# Mutating a nanobody against dihydrofolate reductase

Target, dihydrofolate reductase from a Gammaproteobacteria bacterium: MEIILIAAVDKNLAIGKNGQIPWKIKEDLKFFKEKTEGTSIIMGRSTFDSIGRPLPNRKNIVMTRSPRNRKGVIEVGSREEALKEASQFSKDINVIGGEYIYKEFLPLASKLLITEIDLIVESADAHFPIWDESSWVEKSRIRSSENSIEFSFVEYVKL

Starting nanobody, numbered sequentially along the chain: EVQLVESGGGLVRAGGSLRLSCAASLRIPRNRRIAMGWFRQDPGKEREFVAAIELYDGSTSYPDSVKGRFTISKDNARNAVYLQMNNLKPEDTAVYYCAVAYYYTSSVSEYRYWGQGTQVTVSS

Structure prediction before any mutation:
Amino acid sequence: MEIILIAAVDKNLAIGKNGQIPWKIKEDLKFFKEKTEGTSIIMGRSTFDSIGRPLPNRKNIVMTRSPRNRKGVIEVGSREEALKEASQFSKDINVIGGEYIYKEFLPLASKLLITEIDLIVESADAHFPIWDESSWVEKSRIRSSENSIEFSFVEYVKL
Amino acid sequence: EVQLVESGGGLVRAGGSLRLSCAASLRIPRNRRIAMGWFRQDPGKEREFVAAIELYDGSTSYPDSVKGRFTISKDNARNAVYLQMNNLKPEDTAVYYCAVAYYYTSSVSEYRYWGQGTQVTVSS
């Protein structure tokens, strides 16, 4: 079982503003799909609401204390329940946000797939958690650009 | 998550010096524009900005009330920041807090992680 946090962040680790992703980068959407298809994905309720529907070809697990029997998802009340459900479907488990969910799973993660976007989002209200640089090493970095926005796909692995 | 522990507070006479330390529980990524700062608080008042340092480029900021007397510095090897306070005055008496923000700012509301505080008392 491998727990992976996958996120796109600005220069200040921002992941959102007013419940929205503050950029649109098609190459990152393709990367996200390629890395998460065929796996369990774990998200919070607000992230699910922002996506608006279950993502196809993945086991969608939504962490919430107020389950509503949402179609196409498995609703769980704890990190332990989320991992139990996730491990039944795939060995790779992708944690896709938001901020609280990233914080809950970061201590258990062995890999971070971070798209580092060369932007600064003013007044961002959601951030990727600060990780311990001494416990993580950058394994790879692939630079790209789209519509004059520079970004990198970066893999960090736990030492 | 990052935890912050302040030390170095105490009682000092006016005109004296103190050096505060803030130890972080993890090595904060230095290739990000994450800032560490010092704030201080009198009872019944809001926290007042004292100093900030951006961990990426080492840029520093101070309000006029402490500029020239206080110096913030970082030690990446020890996961720490310091506040050197010289020529202390009775009005510098406060609880001093270390904090972390996702970007370089003097705004207290932007700081997300806080230490427990250390008391500094400056006697006349």
């Amino acid at each position: 079982m491998e727990i992976i946090l996958i996120a796109a962040v600005d220069k200040n680790l921002a992941i959102g503003k007013n419940g929205q992703i503050p950029w649109k980068i098609k190459e990152d959407l393709k990367f996200f799909k390629e890395k998460t298809e065929g796996t369990s994905i774990i998200m919070g309720r607000s992230t699910f609401d922002s996506i608006g529907r279950p993502l196809p070809n993945r086991k969608n697990i939504v962490m919430t204390r107020s389950p509503r029997n949402r179609k196409g998802v498995i609703e769980v009340g704890s990190r332990e329940e989320a991992l139990k459900e996730a491990s039944q479907f795939s060995k790779d488990i992708n944690v896709i946000g938001g901020e609280y969910i990233y914080k809950e799973f970061l201590p258990l993660a062995s890999k971070l797939l971070i798209t580092e976007i060369d932007l600064i989002v003013e007044s961002a209200d959601a951030h990727f958690p600060i990780w311990d640089e001494s416990s993580w090493v950058e394994k790879s970095r692939i630079r790209s650009s789209e519509n004059s926005i520079e970004f990198s796909f970066v893999e960090y692995v736990k030492l | 998550e990052v935890q912050l522990v302040e030390s170095g507070g105490g009682l000092v006479r006016a005109g004296g010096s103190l050096r505060l330390s803030c130890a972080a529980s993890l090595r904060i990524p230095r290739n990000r524009r994450i800032a560490m700062g010092w704030f201080r608080q009198d009872p019944g008042k809001e926290r007042e900005f004292v100093a900030a340092i951006e961990l990426y480029d080492g840029s520093t900021s101070y309000p006029d009330s402490v500029k020239g007397r206080f110096t913030i510095s970082k030690d990446n090897a020890r996961n720490a920041v310091y506040l050197q306070m010289n020529n202390l005055k009775p009005e510098d008496t406060a609880v001093y807090y270390c904090a972390v923000a996702y970007y370089y700012t003097s705004s207290v509301s932007e700081y997300r992680y806080w230490g427990q505080g250390t008391q500094v008392t400056v006697s006349s």

All structures and outcomes here were computed by prediction, and none was confirmed by experiment.

1. The P29→E variant, mutated in CDR1, was predicted to bind less strongly than the starting design, which remained the running best. P29 had rested against the target's W131, whereas the glutamate variant could not be placed reliably on the target. Proline both stiffens a loop and offers a nonpolar ring to an aromatic neighbour, so either loss could have mattered.

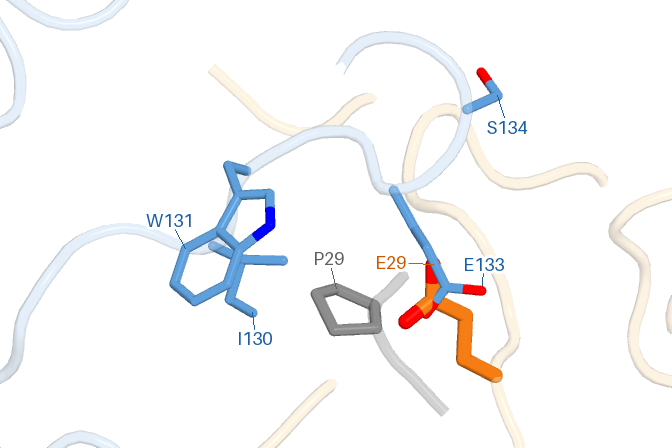
P29→E laid onto the earlier pose, with the old side chain in gray, the new one in orange, and target residues I130, W131, E133 and S134 in blue. Each close-up shows one of several predicted models, with close polar atoms joined by dashes; some don't hold up in repeat predictions, and the text doesn't count them.

2. With Y102→V in CDR3, the modelled interface was worse than that of the running best. The tyrosine had lain against the target's L13, H127 and I130 and hydrogen-bonded to the backbone of F128. Valine gave no dependable binding geometry. It was probably too short to span that patch, and it has no hydroxyl to offer.

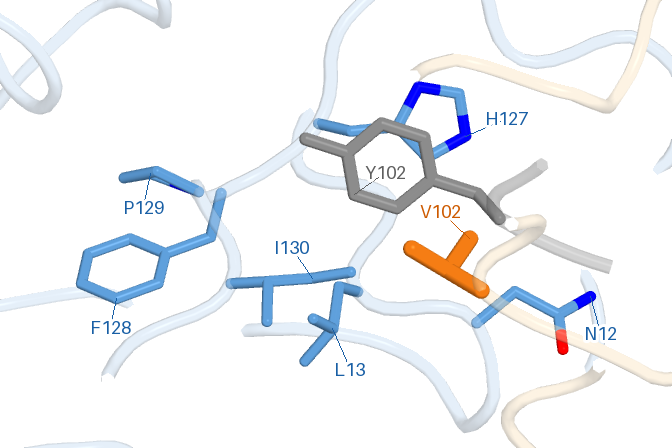
Y102→V with target residues N12, L13 and H127 through I130.

3. The model indicated that N31→K in CDR1 strengthened the interface, and the variant became the running best. N31 had only grazed the target's R141 and Y156. The lysine put a positive charge near that same R141, and the binder's R32 lost its hydrogen bond to Y156. Both changes looked unfavorable, so these contacts did not explain the gain.

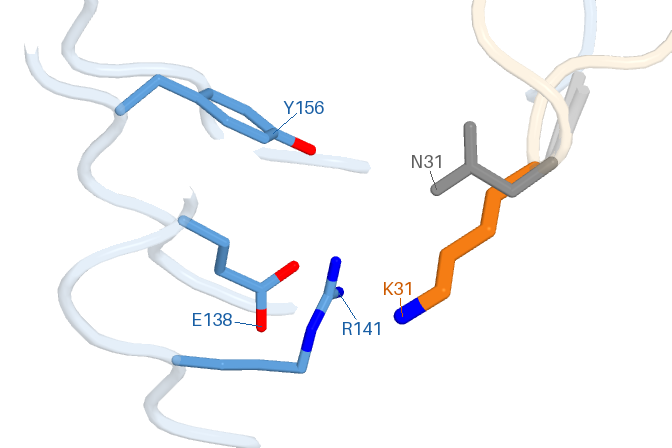
N31→K with target residues E138, R141 and Y156.

4. The complex bearing I34→E in CDR1 was predicted to be far looser than that of the running best. I34 had made a hydrophobic contact with the target's I130, and with glutamate no convincing pose emerged. A carboxylate is costly to strip of water, and a nonpolar partner like I130 would presumably have offered nothing in return.

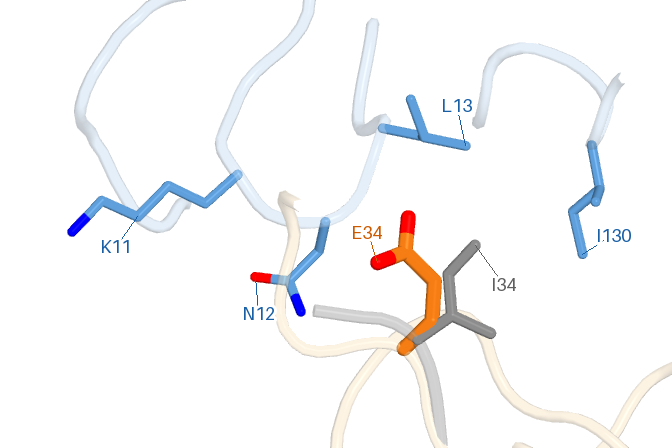
I34→E laid onto the earlier pose, with target residues K11, N12, L13 and I130.

5. The binder with R30→Y in CDR1 underperformed the running best in the prediction. R30 had held the target's E133 through both a salt bridge and a hydrogen bond from its own backbone. Tyrosine kept neither and merely brushed the glutamate, which suggested that a neutral ring was a poor substitute for a complementary charge.

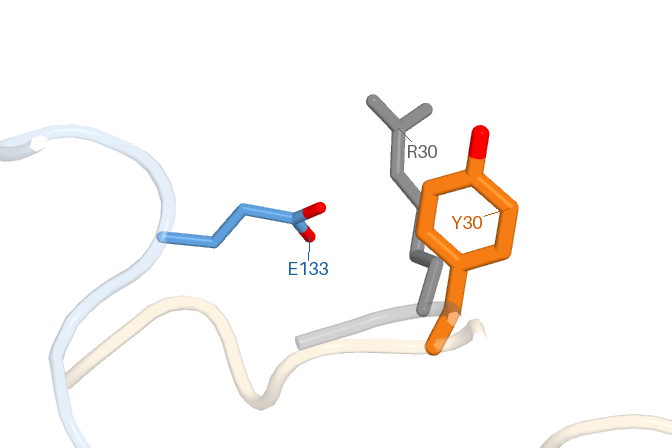
R30→Y with target residue E133.

6. In the Y113→H variant, altered in CDR3, the predicted interaction with the target was weakened. Y113 had leaned on the target's I130, which the smaller, more polar histidine scarcely reached. Three other binder contacts went too: R33's backbone hydrogen bond with K11, Y102's hydrogen bond to the F128 backbone, and R112's salt bridge with E99. The tyrosine may therefore have helped seat both loops.

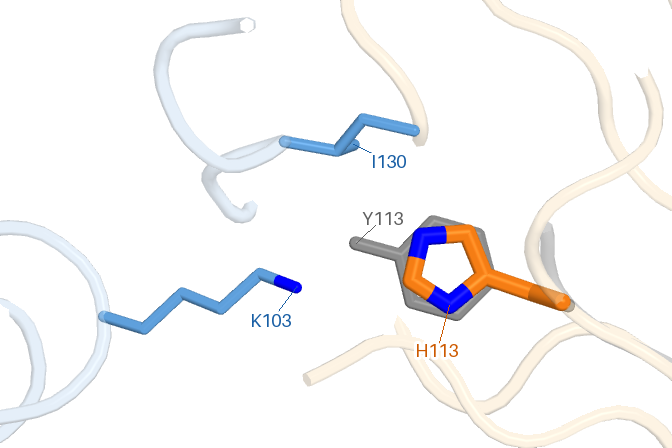
Y113→H with target residues K103 and I130.

7. Binding of the Y102→L variant was computed to be far weaker than that of the running best. There, the CDR3 tyrosine had covered the target's L13, H127 and I130, bonded to the F128 backbone, and used its own backbone to bond to N12. Leucine yielded no trustworthy pose. Taken with valine, this implied that hydrophobicity alone was insufficient and that the site preferred the ring, the hydroxyl or both.

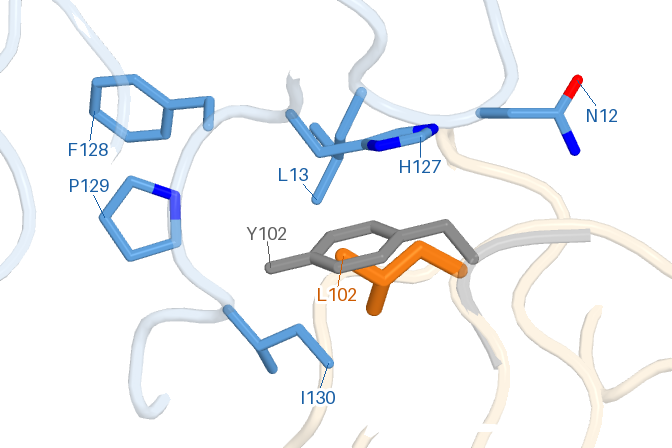
Y102→L laid onto the earlier pose, with target residues N12, L13 and H127 through I130.

8. For Y103→K in CDR3, the modelled interface was better than that of the running best, and the mutation was carried forward alongside N31→K. The tyrosine had sat against the target's N12, while the lysine made only glancing contact with it. Evidently the ring was dispensable, but no new contact accounted for the improvement.

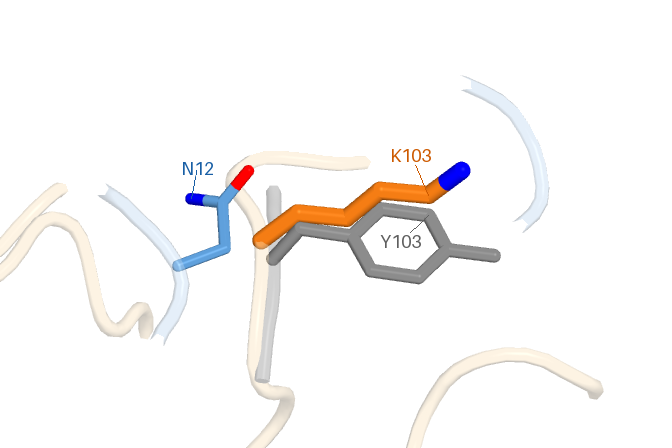
The binder's Y103→K with target residue N12.

9. According to the model, V100→M in CDR3 weakened the interface, so valine stayed. Neither side chain did more than skim the target's I130, but with methionine present the binder's Y113 lost its packing against that residue. The longer side chain may have displaced a useful neighbour without supplying an equivalent contact.

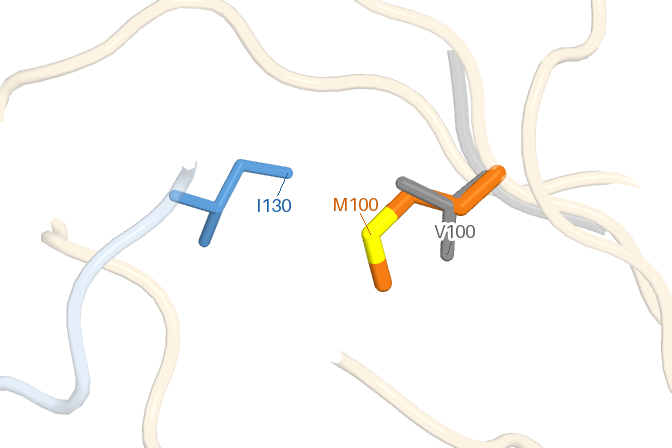
V100→M with target residue I130.

10. The complex carrying S107→D in CDR3 was expected to be about as tight as that of the running best, and the mutation was not kept. Neither serine nor aspartate made a lasting contact with the target, so the added charge probably had little to attract or repel.

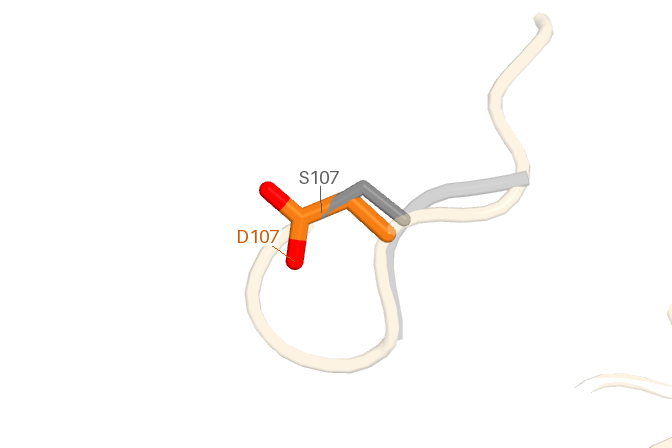
S107→D, with no target residue near enough to be drawn.

11. The binder with I34→N fell short of the running best in predicted binding. This CDR1 position traded its packing against the target's I130 for a hydrogen bond to the backbone of N12. Meanwhile the binder's R33 and Y102 lost their backbone hydrogen bonds to N12, and Y113 lost its hold on I130. One new polar contact apparently could not repay those losses, and as with glutamate, the result argued for a hydrophobic side chain here.

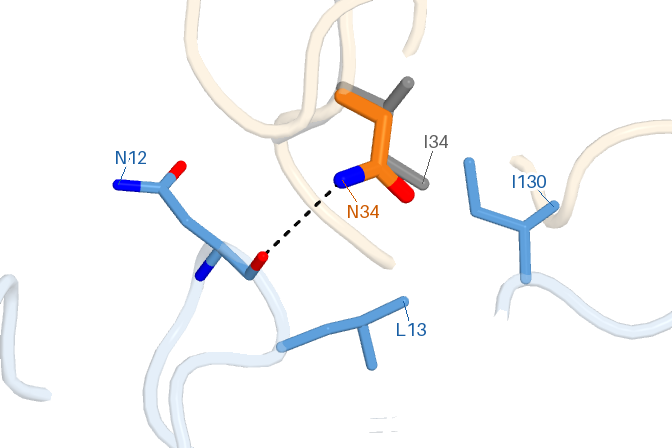
I34→N with target residues N12, L13 and I130.

12. In the Y102→T variant, the computed interaction with the target was greatly weakened. Threonine still met the target's L13 and I130 and hydrogen-bonded to the N12 backbone, but tyrosine's contacts with H127 and F128 were gone. The binder's K103 settled against N12, while its R33 lost a backbone hydrogen bond to N12 and no longer held its charge near the target's K11. All three smaller replacements had now fared worse, suggesting that tyrosine's reach to H127 and F128 mattered.

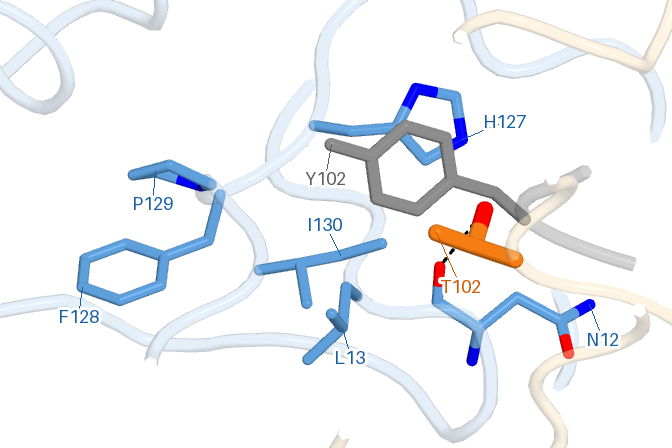
Y102→T with target residues N12, L13 and H127 through I130.

13. The model had R33→N in CDR1 weakening the interface. Asparagine removed a positive charge from beside the target's K11 and preserved the hydrogen bond between their backbones. However, it gave up arginine's packing against K11, and binder positions 33 and 102 both lost their backbone hydrogen bonds to the target's N12. Those contacts seemed to be worth more than relief from the repulsion.

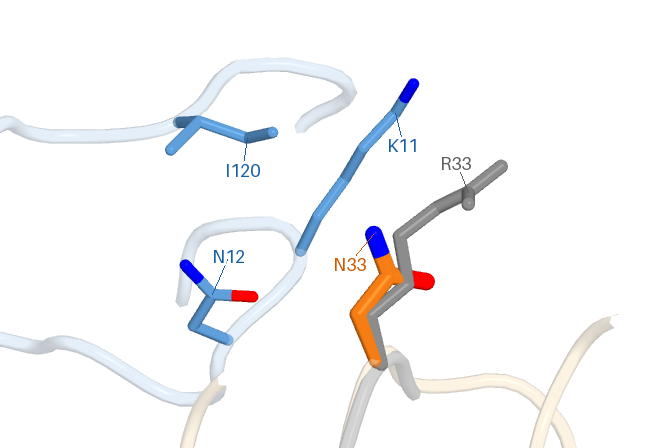
R33→N with target residues K11, N12 and I120.

14. With I28→N in CDR1, the predicted complex was much looser than with the running best. I28 had nestled against the target's I130, whereas asparagine left it and only grazed E133. The binder's L26 lost its packing against D132, and R27 lost its backbone hydrogen bonds to D132 and E133. A new contact between the binder's R33 and the target's I120 did not compensate. The isoleucine had probably anchored this whole stretch of the loop.

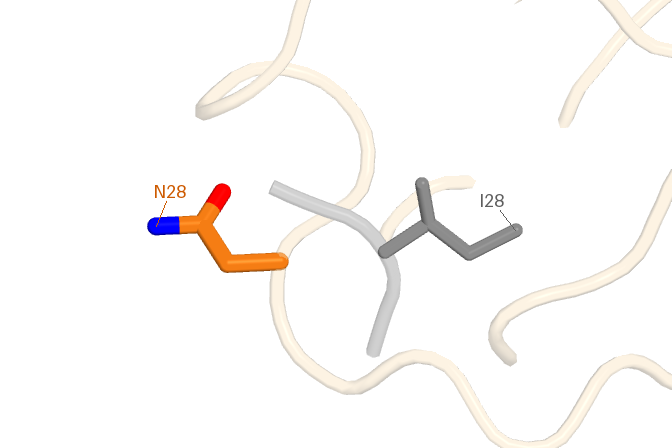
I28→N with the old binder laid onto the new pose and no target residue near enough to be drawn.

15. The binder with Y104→F in CDR3 roughly matched the running best in the prediction, and tyrosine was retained. Neither ring engaged the target consistently, so the deleted hydroxyl presumably had no partner there to lose.

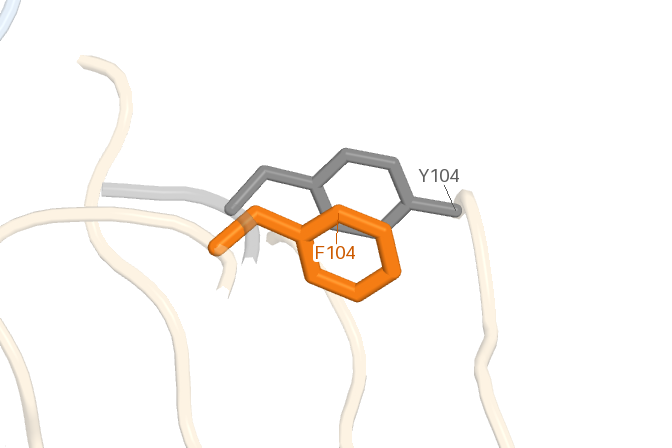
Y104→F, with no target residue near enough to be drawn.

16. In the R32→F variant, changed in CDR1, the predicted interaction was greatly strengthened, and the mutation was kept. Arginine had formed a salt bridge with the target's E116, hydrogen-bonded to the D10 backbone, and lain along K11, L13 and E116. Phenylalanine gave up both polar interactions and the K11 contact, stayed against L13 and E116, and reached W131. The binder's P29 also gained packing against E133, and its K31 a hydrogen bond to Y156. An aromatic ring probably suited the surface around L13 and W131 better, and spared the cost of partly burying arginine's charge.

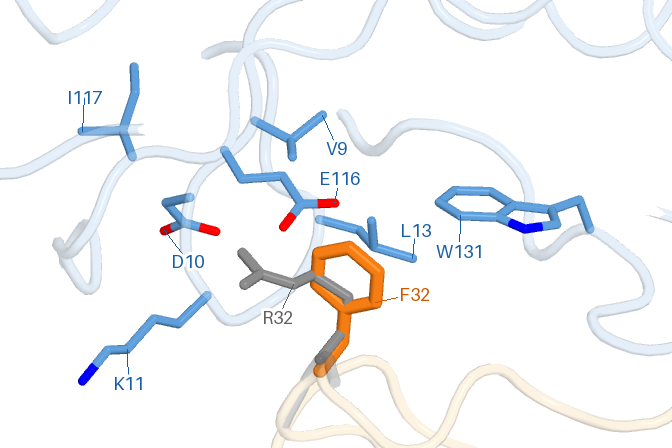
R32→F with target residues including D10, K11, L13, E116 and W131.

The best design overall combined N31→K, R32→F and Y103→K. It was predicted to bind far better than the starting nanobody, and its interface was modelled with confidence.

Final sequence: EVQLVESGGGLVRAGGSLRLSCAASLRIPRKFRIAMGWFRQDPGKEREFVAAIELYDGSTSYPDSVKGRFTISKDNARNAVYLQMNNLKPEDTAVYYCAVAYKYTSSVSEYRYWGQGTQVTVSS

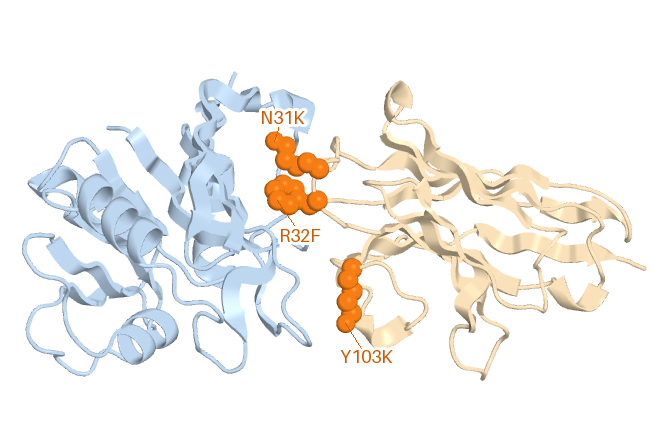
The final complex, with the target in pale blue, the binder in pale orange, and the side chains from N31→K, R32→F and Y103→K as orange spheres.

Taken together, the predictions favored a binder that covered the target's L13, I130 and W131 with nonpolar and aromatic side chains. Binder residues I28, I34, Y102 and Y113 converged on I130, P29 and F32 met W131, and F32 and Y102 shared L13. Position 102 did best as tyrosine, which combined broad packing with a hydrogen bond to the target's backbone. At position 32, an aromatic ring was preferred even at the price of a salt bridge.

Around that core, the predictions favored long, basic side chains on the binder. Arginine at 33 lay along the target's K11 while its backbone bonded to K11 and N12. Lysine at 31 ended up with a salt bridge to the target's E138 and a hydrogen bond to Y156, despite the nearby R141. Arginine was preferred over tyrosine at 30, although it was not among the final contacts, and lysine over tyrosine at 103, for no clear structural reason.

The changes to avoid, by these predictions, were polar or charged replacements at binder positions 28, 29, 34 and 113, smaller nonaromatic residues at 102, and extra length at 100. The mutations at 104 and 107, which had no steady contact with the target, made little difference.